Client: The site on my target, peptide methionine sulfoxide reductase MsrB, is mostly loops, with greasy side chains exposed among charges and backbone groups. How can a 64-residue helical minibinder cover the former while satisfying the latter?

The target is: MIGEDASTAQQSDSLVQSINQRFLKKDSESLKQALTPLQYEVTQHAGTEPPFRNEYWDHHAEGIYVDIVSGEPLFASVHKFNSGTGWPSFYRPISEQYMQFKTDYELWMPRTEVRSRYADSHLGHVFNDGPAPTGLRYCINSASLKFIAKQDMQAAGYGEWLALFESDAQS

My starting binder is: NEEDEKKVEKYELDLHMLAILFGRLQEKKDKGEITEEKDKMRELALKNFFRLFKKFIKFLKTLP

The predicted pose of the binder on its target:
């Protein structure tokens, strides 16, 4: 049987297509069926959920937080801290490759909006008033996130991030 | 009505966010850890808070 031609250039293109397809965003109608109205409003229309009345503001379990739309990995529990603001807060993302940043002026002052790279979901904002080691506070809507517990990460396809939970893992 | 309720929620949310920003930057100022740029942002957050608060009170007076 003659298989598909697998030249180096062809293999590289197939790998890029596979990576891009892993986090493909579904159409608007599919998202409305898969997401709650709040999740849809936050991720698709840059809404903000209520403080202190959201799923993860006081959540402390070990694991990671992925994009509710695409599943791309966004934040990890080891970077989460108690900000007192009423929203989940992180001092860094799991990886910069999944982040986009835009300036907005919604509060009549410049703020840095954070969006996911592949789903282009609104996540929240990042501020320079955070703790060591980064000095940053990623203030994120729970409605943009889905938690994957540490014990479920391997089975869910997130095994590459388990290294974050070793004793030497630091931001 | 629902449109009025959404506006109240938006005012309250924006005021909360401005209060947080001001408060966290004020803490850095109190500790002597604030840069000139952050101090300007602290002052702007406070100014915008009171401007928005006045608009919110005016809006509330228009409701039944």
């Amino acid at each position: 049987m003659i298989g598909e031609d697998a030249s180096t250039a062809q293999q590289s293109d197939s790998l890029v297509q596979s990576i891009n397809q892993r986090f493909l965003k579904k159409d608007s109608e599919s998202l409305k069926q898969a997401l709650t109205p709040l999740q849809y409003e936050v991720t698709q229309h840059a809404g903000t959920e209520p403080p202190f009345r959201n799923e993860y503001w006081d959540h402390h379990a070990e694991g990671i937080y992925v994009d509710i739309v695409s599943g791309e990995p966004l934040f990890a529990s080891v970077h989460k801290f108690n900000s007192g603001t009423g929203w989940p807060s992180f001092y860094r993302p799991i990886s910069e490759q999944y982040m986009q940043f835009k300036t907005d002026y919604e509060l009549w002052m410049p703020r840095t909006e954070v969006r996911s790279r592949y789903a282009d979901s609104h996540l929240g904002h990042v501020f320079n008033d955070g703790p060591a080691p980064t000095g940053l506070r990623y203030c994120i809507n729970s409605a943009s996130l889905k938690f994957i517990a540490k014990q479920d990460m391997q089975a869910a396809g997130y095994g590459e991030w388990l290294a974050l939970f070793e004793s030497d893992a630091q931001s | 009505n629902e449109e009025d309720e959404k506006k109240v929620e938006k005012y309250e949310l924006d005021l909360h966010m401005l209060a947080i920003l001001f408060g966290r930057l004020q803490e850095k100022k109190d500790k002597g850890e604030i840069t000139e740029e952050k101090d300007k942002m602290r002052e702007l957050a406070l100014k915008n808070f009171f401007r928005l608060f006045k608009k919110f009170i005016k809006f509330l007076k228009t409701l039944p």

Consultant: Take it round by round, comparing each variant with the parent, the best design so far. Every structure and effect on binding here comes from computation, not experiment.

Client: Binder H16 touches target P51 and W87 and hydrogen-bonds to the T85 backbone; binder L18 touches target L107. Do H to Y at position 16 and L to I at position 18 push affinity up or down?

Consultant: Up, by prediction, and both changes carry forward. Y16 keeps histidine's contacts and also packs against target T85, while I18 stays on L107. The larger ring may cover this patch better, though neither change is tested alone.

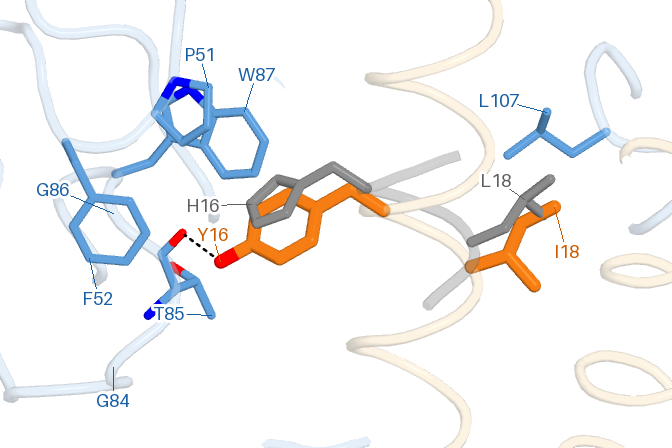
H to Y at position 16 and L to I at position 18, old side chains gray and new orange, with target P51, T85, W87 and L107 in blue. Dashes in these pictures mark polar contacts in a single prediction; the discussion ignores those that don't recur across predictions.

Client: Binder L52 and K55 rest against target W108. What do L to F at position 52 and K to V at position 55 do to the strength of the complex?

Consultant: They are predicted to weaken it greatly, so the parent stays. No reliable pose emerges, leaving disturbed packing around target W108 only a guess.

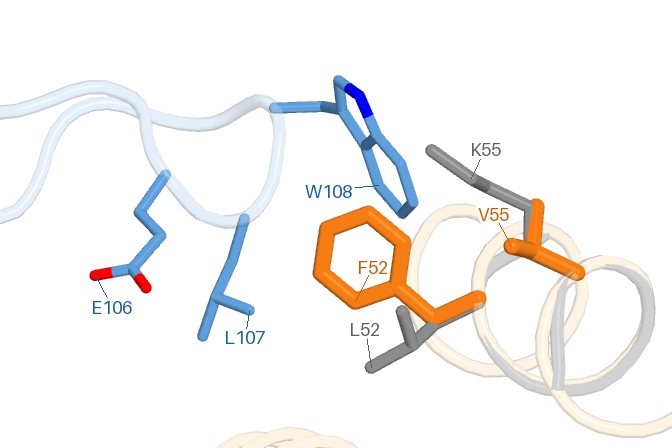
L to F at position 52 and K to V at position 55, overlaid on the parent's pose near target W108.

Client: I'm planning L to Y at position 25 and K to Q at position 38. The leucine touches target D129; the lysine touches N128 and bonds to its backbone. What happens to binding?

Consultant: Predicted binding increases, making this the parent. Y25 stays on target D129 and hydrogen-bonds to N128, while Q38 keeps the backbone bond. The added bond may outweigh the contacts that binder L21 and K28 lose on this loop.

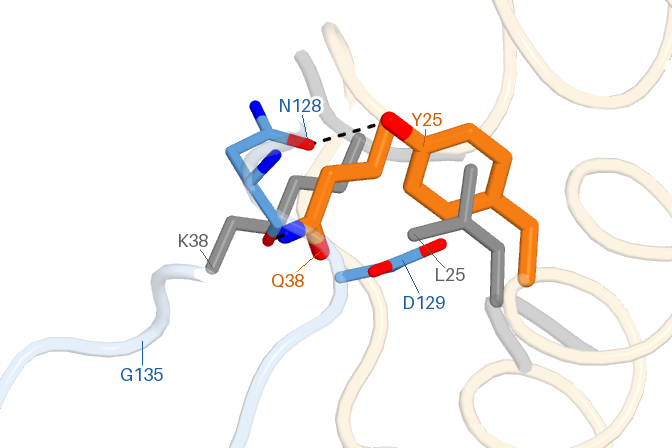
L to Y at position 25 and K to Q at position 38, beside target N128 and D129.

Client: Binder L13 touches target T48, P51 and W87, L44 touches target M109, and N48 bonds to the backbone of target L107 and W108. Tell me what L to M at position 13, L to A at position 44 and N to Y at position 48 do to affinity.

Consultant: They lower modelled affinity sharply. M13 reaches only target T48 and E49, A44 scarcely meets M109, and Y48 loses the L107 bond. Binder L52 and K55 also leave target W108, so both hydrophobic patches probably suffer.

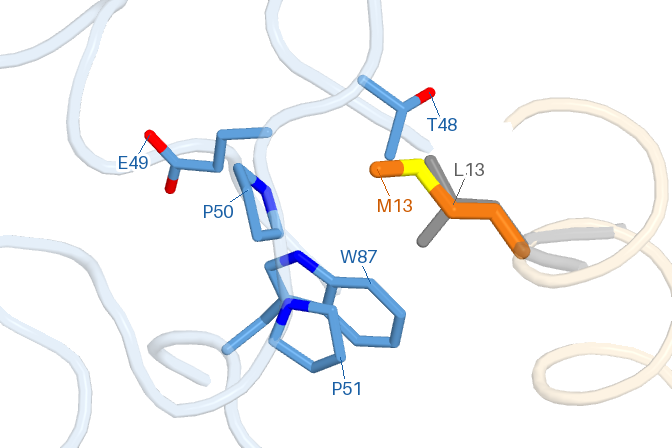
L to M at position 13, with target T48, E49, P51 and W87.

Client: Binder L21 touches target F127, R24 forms a salt bridge with target D129, and Y25 bonds to target N128. Do L to A at position 21, R to I at position 24 and Y to F at position 25 favor binding or disfavor it?

Consultant: They strongly disfavor it in the prediction, which cannot place the binder confidently. Removing a charge, a hydroxyl and hydrophobic bulk together plausibly loosens the hold here.

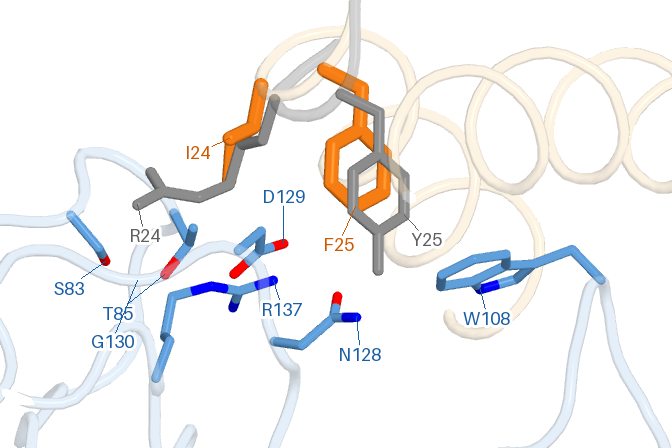
R to I at position 24 and Y to F at position 25, near target S83, N128 and D129.

Client: Binder K28 lies against target D129, and Q38 bonds to the target's N128 backbone. Do K to T at position 28 and Q to V at position 38 weaken or strengthen the association?

Consultant: They weaken the computed association considerably. T28 has no lasting contact, V38 only grazes target N128, and binder Y25 loses its contacts too. Short, branched side chains probably cannot reach this loop, and valine's cannot hydrogen-bond.

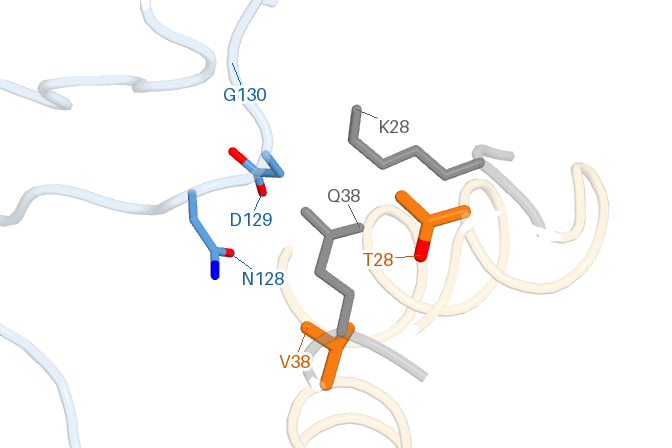
K to T at position 28 and Q to V at position 38, near target N128 and D129.

Client: With binder L13 on target T48, P51 and W87, and Q38 on target N128, do L to I at position 13 and Q to N at position 38 push affinity up or down?

Consultant: Neither direction, the prediction suggests, so the parent stays. I13 touches the same residues, N38 bonds to target N128, and binder E9 gains a salt bridge with target R53. Similar chemistry seems tolerated at both positions.

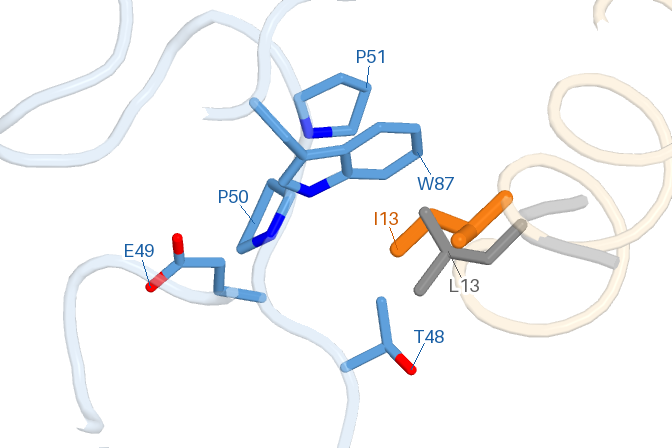
L to I at position 13, with target T48, P51 and W87.

Client: Binder K10 pairs with target E106, I20 touches target T85, and A45 grazes target M109. What do K to R at position 10, I to F at position 20 and A to Y at position 45 do to the complex?

Consultant: They are expected to weaken it severely. R10 loses the salt bridge. F20 meets target G84 and T85 and Y45 meets M109, but binder R24 and M41 lose packing, suggesting that the rings crowd their neighbors.

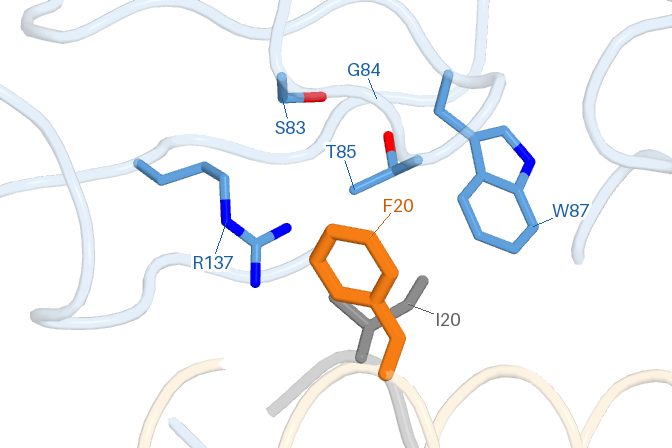
I to F at position 20, beside target G84 and T85.

Client: I'm planning I to V at position 18, I to Q at position 20 and Q to H at position 38, which contact target L107, T85 and N128 respectively. What happens to binding?

Consultant: Predicted binding decreases steeply. All three keep their partners, and H38 even adds contact with target N128, so the contacts don't explain the loss.

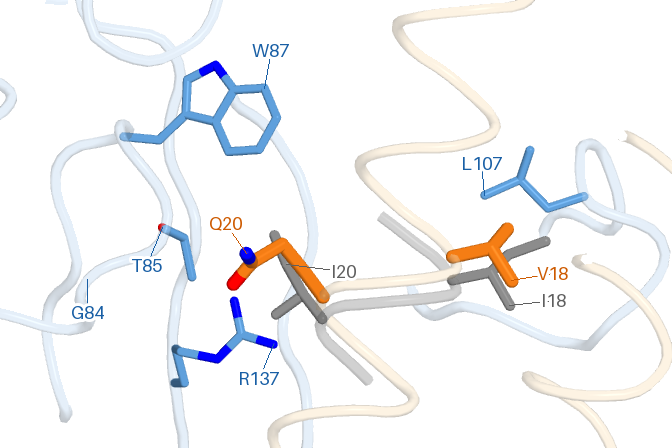
I to Q at position 20 and I to V at position 18, with target T85 and L107.

Client: Binder Y16 covers target P51, T85 and W87, while A45 just brushes target M109. Tell me what Y to P at position 16 and A to I at position 45 do to affinity.

Consultant: They lower computed affinity greatly, and no trustworthy pose remains. Proline lacks both the aromatic ring and a backbone NH, so it may distort the first helix while uncovering the patch.

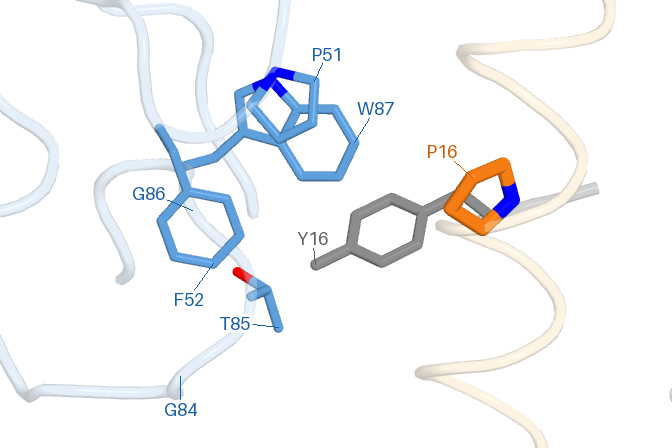
Y to P at position 16, overlaid on the parent's pose near target P51, T85 and W87.

Client: Binder K10 pairs with target E106, M17 skims target R111, and N48 bonds to target L107 and W108. Do K to R at position 10, M to S at position 17 and N to F at position 48 favor binding?

Consultant: They heavily disfavor it, as modelled. R10 loses the salt bridge, S17 hardly reaches target W87, and F48 touches W108 without hydrogen bonds. Binder I18, L44 and R51 lose packing, perhaps because those bonds position the target loop.

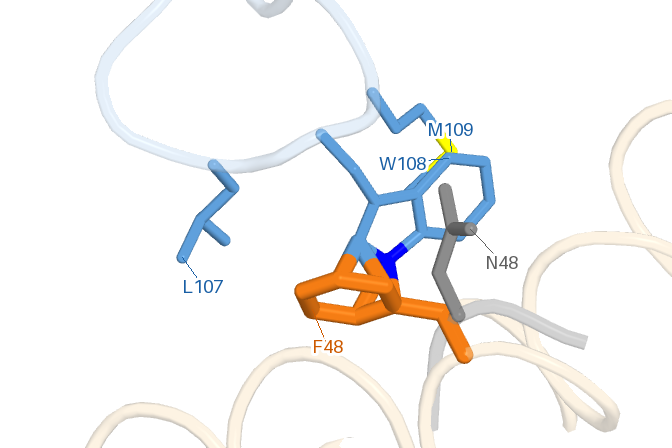
N to F at position 48, with target L107, W108 and M109.

Client: Binder Q38 bonds to target N128, while N48 and R51 contact target W108. Do Q to T at position 38, N to M at position 48 and R to H at position 51 weaken or strengthen the association?

Consultant: They weaken the predicted association markedly. The placement is too uncertain to read contacts, but losing both amides that bond to target backbone is a plausible cause.

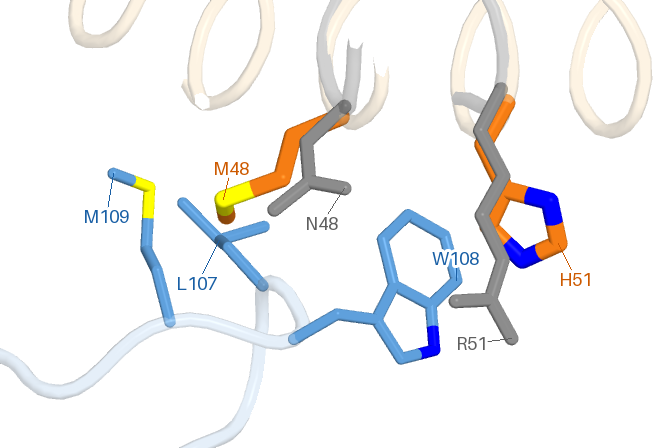
N to M at position 48 and R to H at position 51, overlaid on the parent's pose near target W108.

Client: Binder Y25 contacts target N128 and D129, and R51 leans on target W108. Would Y to R at position 25 and R to K at position 51 push affinity up or down?

Consultant: Far down, by prediction, with no dependable pose. I suspect the swap of a rigid ring for a flexible charge more than the conservative lysine, though this round cannot separate them.

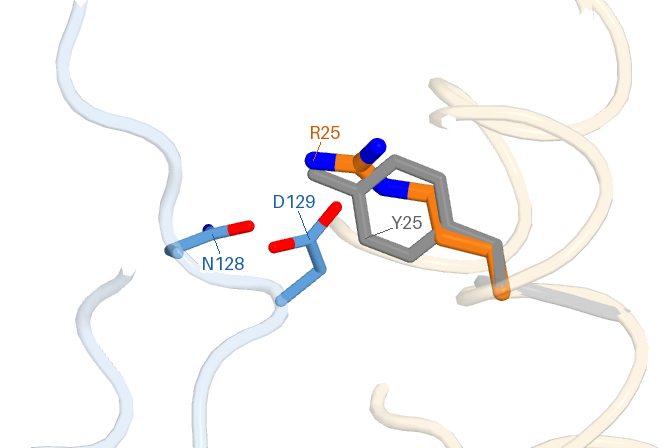
Y to R at position 25, overlaid on the parent's pose near target N128 and D129.

Client: Binder L13 touches target T48, P51 and W87, L21 touches target F127, and R51 touches target W108. What do L to I at position 13, L to I at position 21 and R to K at position 51 do to the complex?

Consultant: They strengthen it in the model, giving a new parent. I13 keeps target T48 and W87, I21 spans M109 and F127, and K51 stays on W108. Binder E9 pairs with target R53, and Q38 adds packing on target N128. The wider coverage by I21 may help, but it isn't isolated.

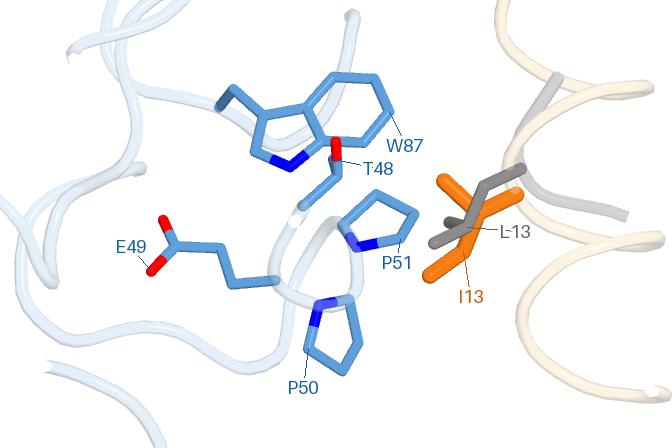
L to I at position 13, beside target T48, P51 and W87.

Client: I'm planning K to W at position 10, I to N at position 13 and I to W at position 21. These contact target E106, the T48 and W87 patch, and the M109 and F127 patch respectively. What happens to binding?

Consultant: Expected binding decreases sharply, and the binder shifts. W10 meets target E41 and G47, N13 bonds to the T48 and E49 backbone, and W21 spreads across P110, F127 and D129. Binder Y16 loses target T85, so the new contacts apparently cost the original fit.

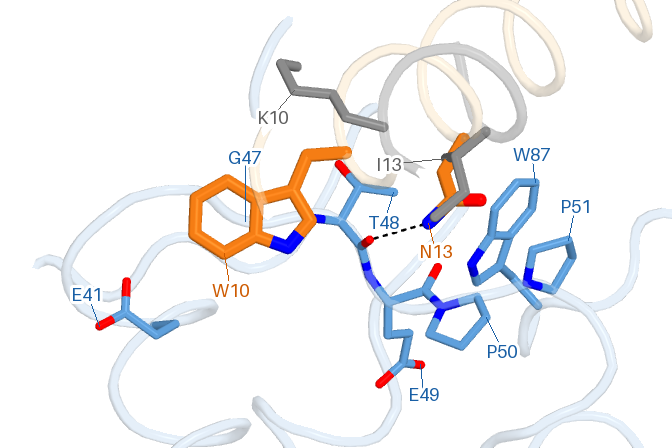
I to N at position 13 and K to W at position 10, near target E41, T48 and E49.

Client: Binder E9 pairs with target R53, I20 touches target T85, and L44 touches target M109. Tell me what E to W at position 9, I to M at position 20 and L to I at position 44 do to affinity.

Consultant: They lower predicted affinity. W9 trades the salt bridge for contact with target P50, M20 keeps T85, and I44 only skims W108 and M109. The lost charge pair and looser packing could both contribute.

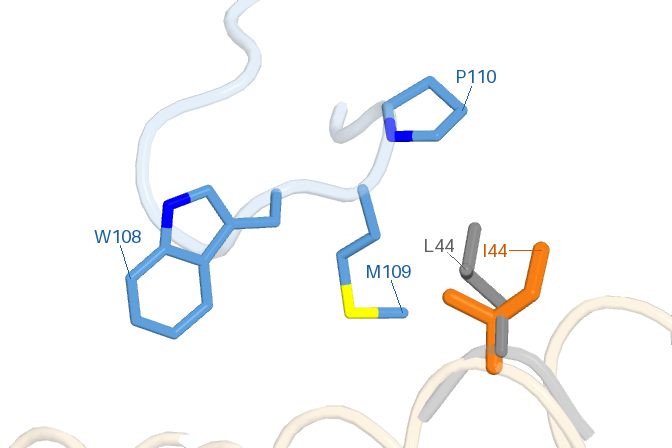
L to I at position 44, with target W108, M109 and P110.

Client: Binder R24 pairs with target D129 and bonds to the S83 and D129 backbone; Y25 bonds to target N128. Do R to N at position 24 and Y to L at position 25 weaken or strengthen the association?

Consultant: They weaken it, as computed. Both still touch target D129, and N24 hydrogen-bonds to it, but the salt bridge, backbone bonds and position 25's bond to N128 go. That probably outweighs any relief from removing a positive charge near target R137.

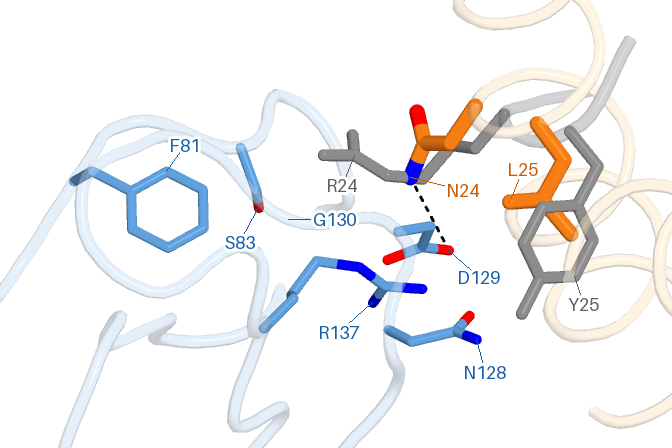
R to N at position 24 and Y to L at position 25, near target S83, N128, D129 and R137.

Client: Which design comes out best overall?

Consultant: The parent from round 14, carrying I13, Y16, I18, I21, Y25, Q38 and K51. It is predicted to bind far better than the start, with a confidently modelled interface.

Its sequence is: NEEDEKKVEKYEIDLYMIAIIFGRYQEKKDKGEITEEQDKMRELALKNFFKLFKKFIKFLKTLP

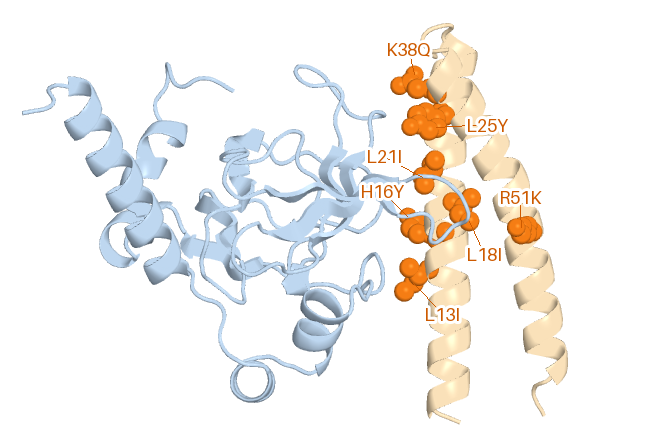
The whole final complex, target pale blue and binder pale orange, with side chains that differ from the start as orange spheres.

Client: So what does this target want from a binder?

Consultant: The changes come in groups, so individual preferences are inferences. On the first helix, the predictions favor tyrosine at 16 against target P51, T85 and W87, surrounded by branched aliphatic side chains at 13, 18, 20 and 21. Binder E9 and K10 complement the charges of target R53 and E106.

At the target's N128 and D129 loop, they favor reach and hydrogen bonding: arginine at 24, tyrosine at 25, lysine at 28 and an amide at 38. For target L107 to M109, they favor asparagine at 48 bonding to backbone, with binder M41, L44, K51, L52 and K55 packing alongside.

They argue against proline at 16, large rings at several interface positions at once, shortening side chains that reach the loops, and replacing hydrogen-bonding groups with purely greasy ones.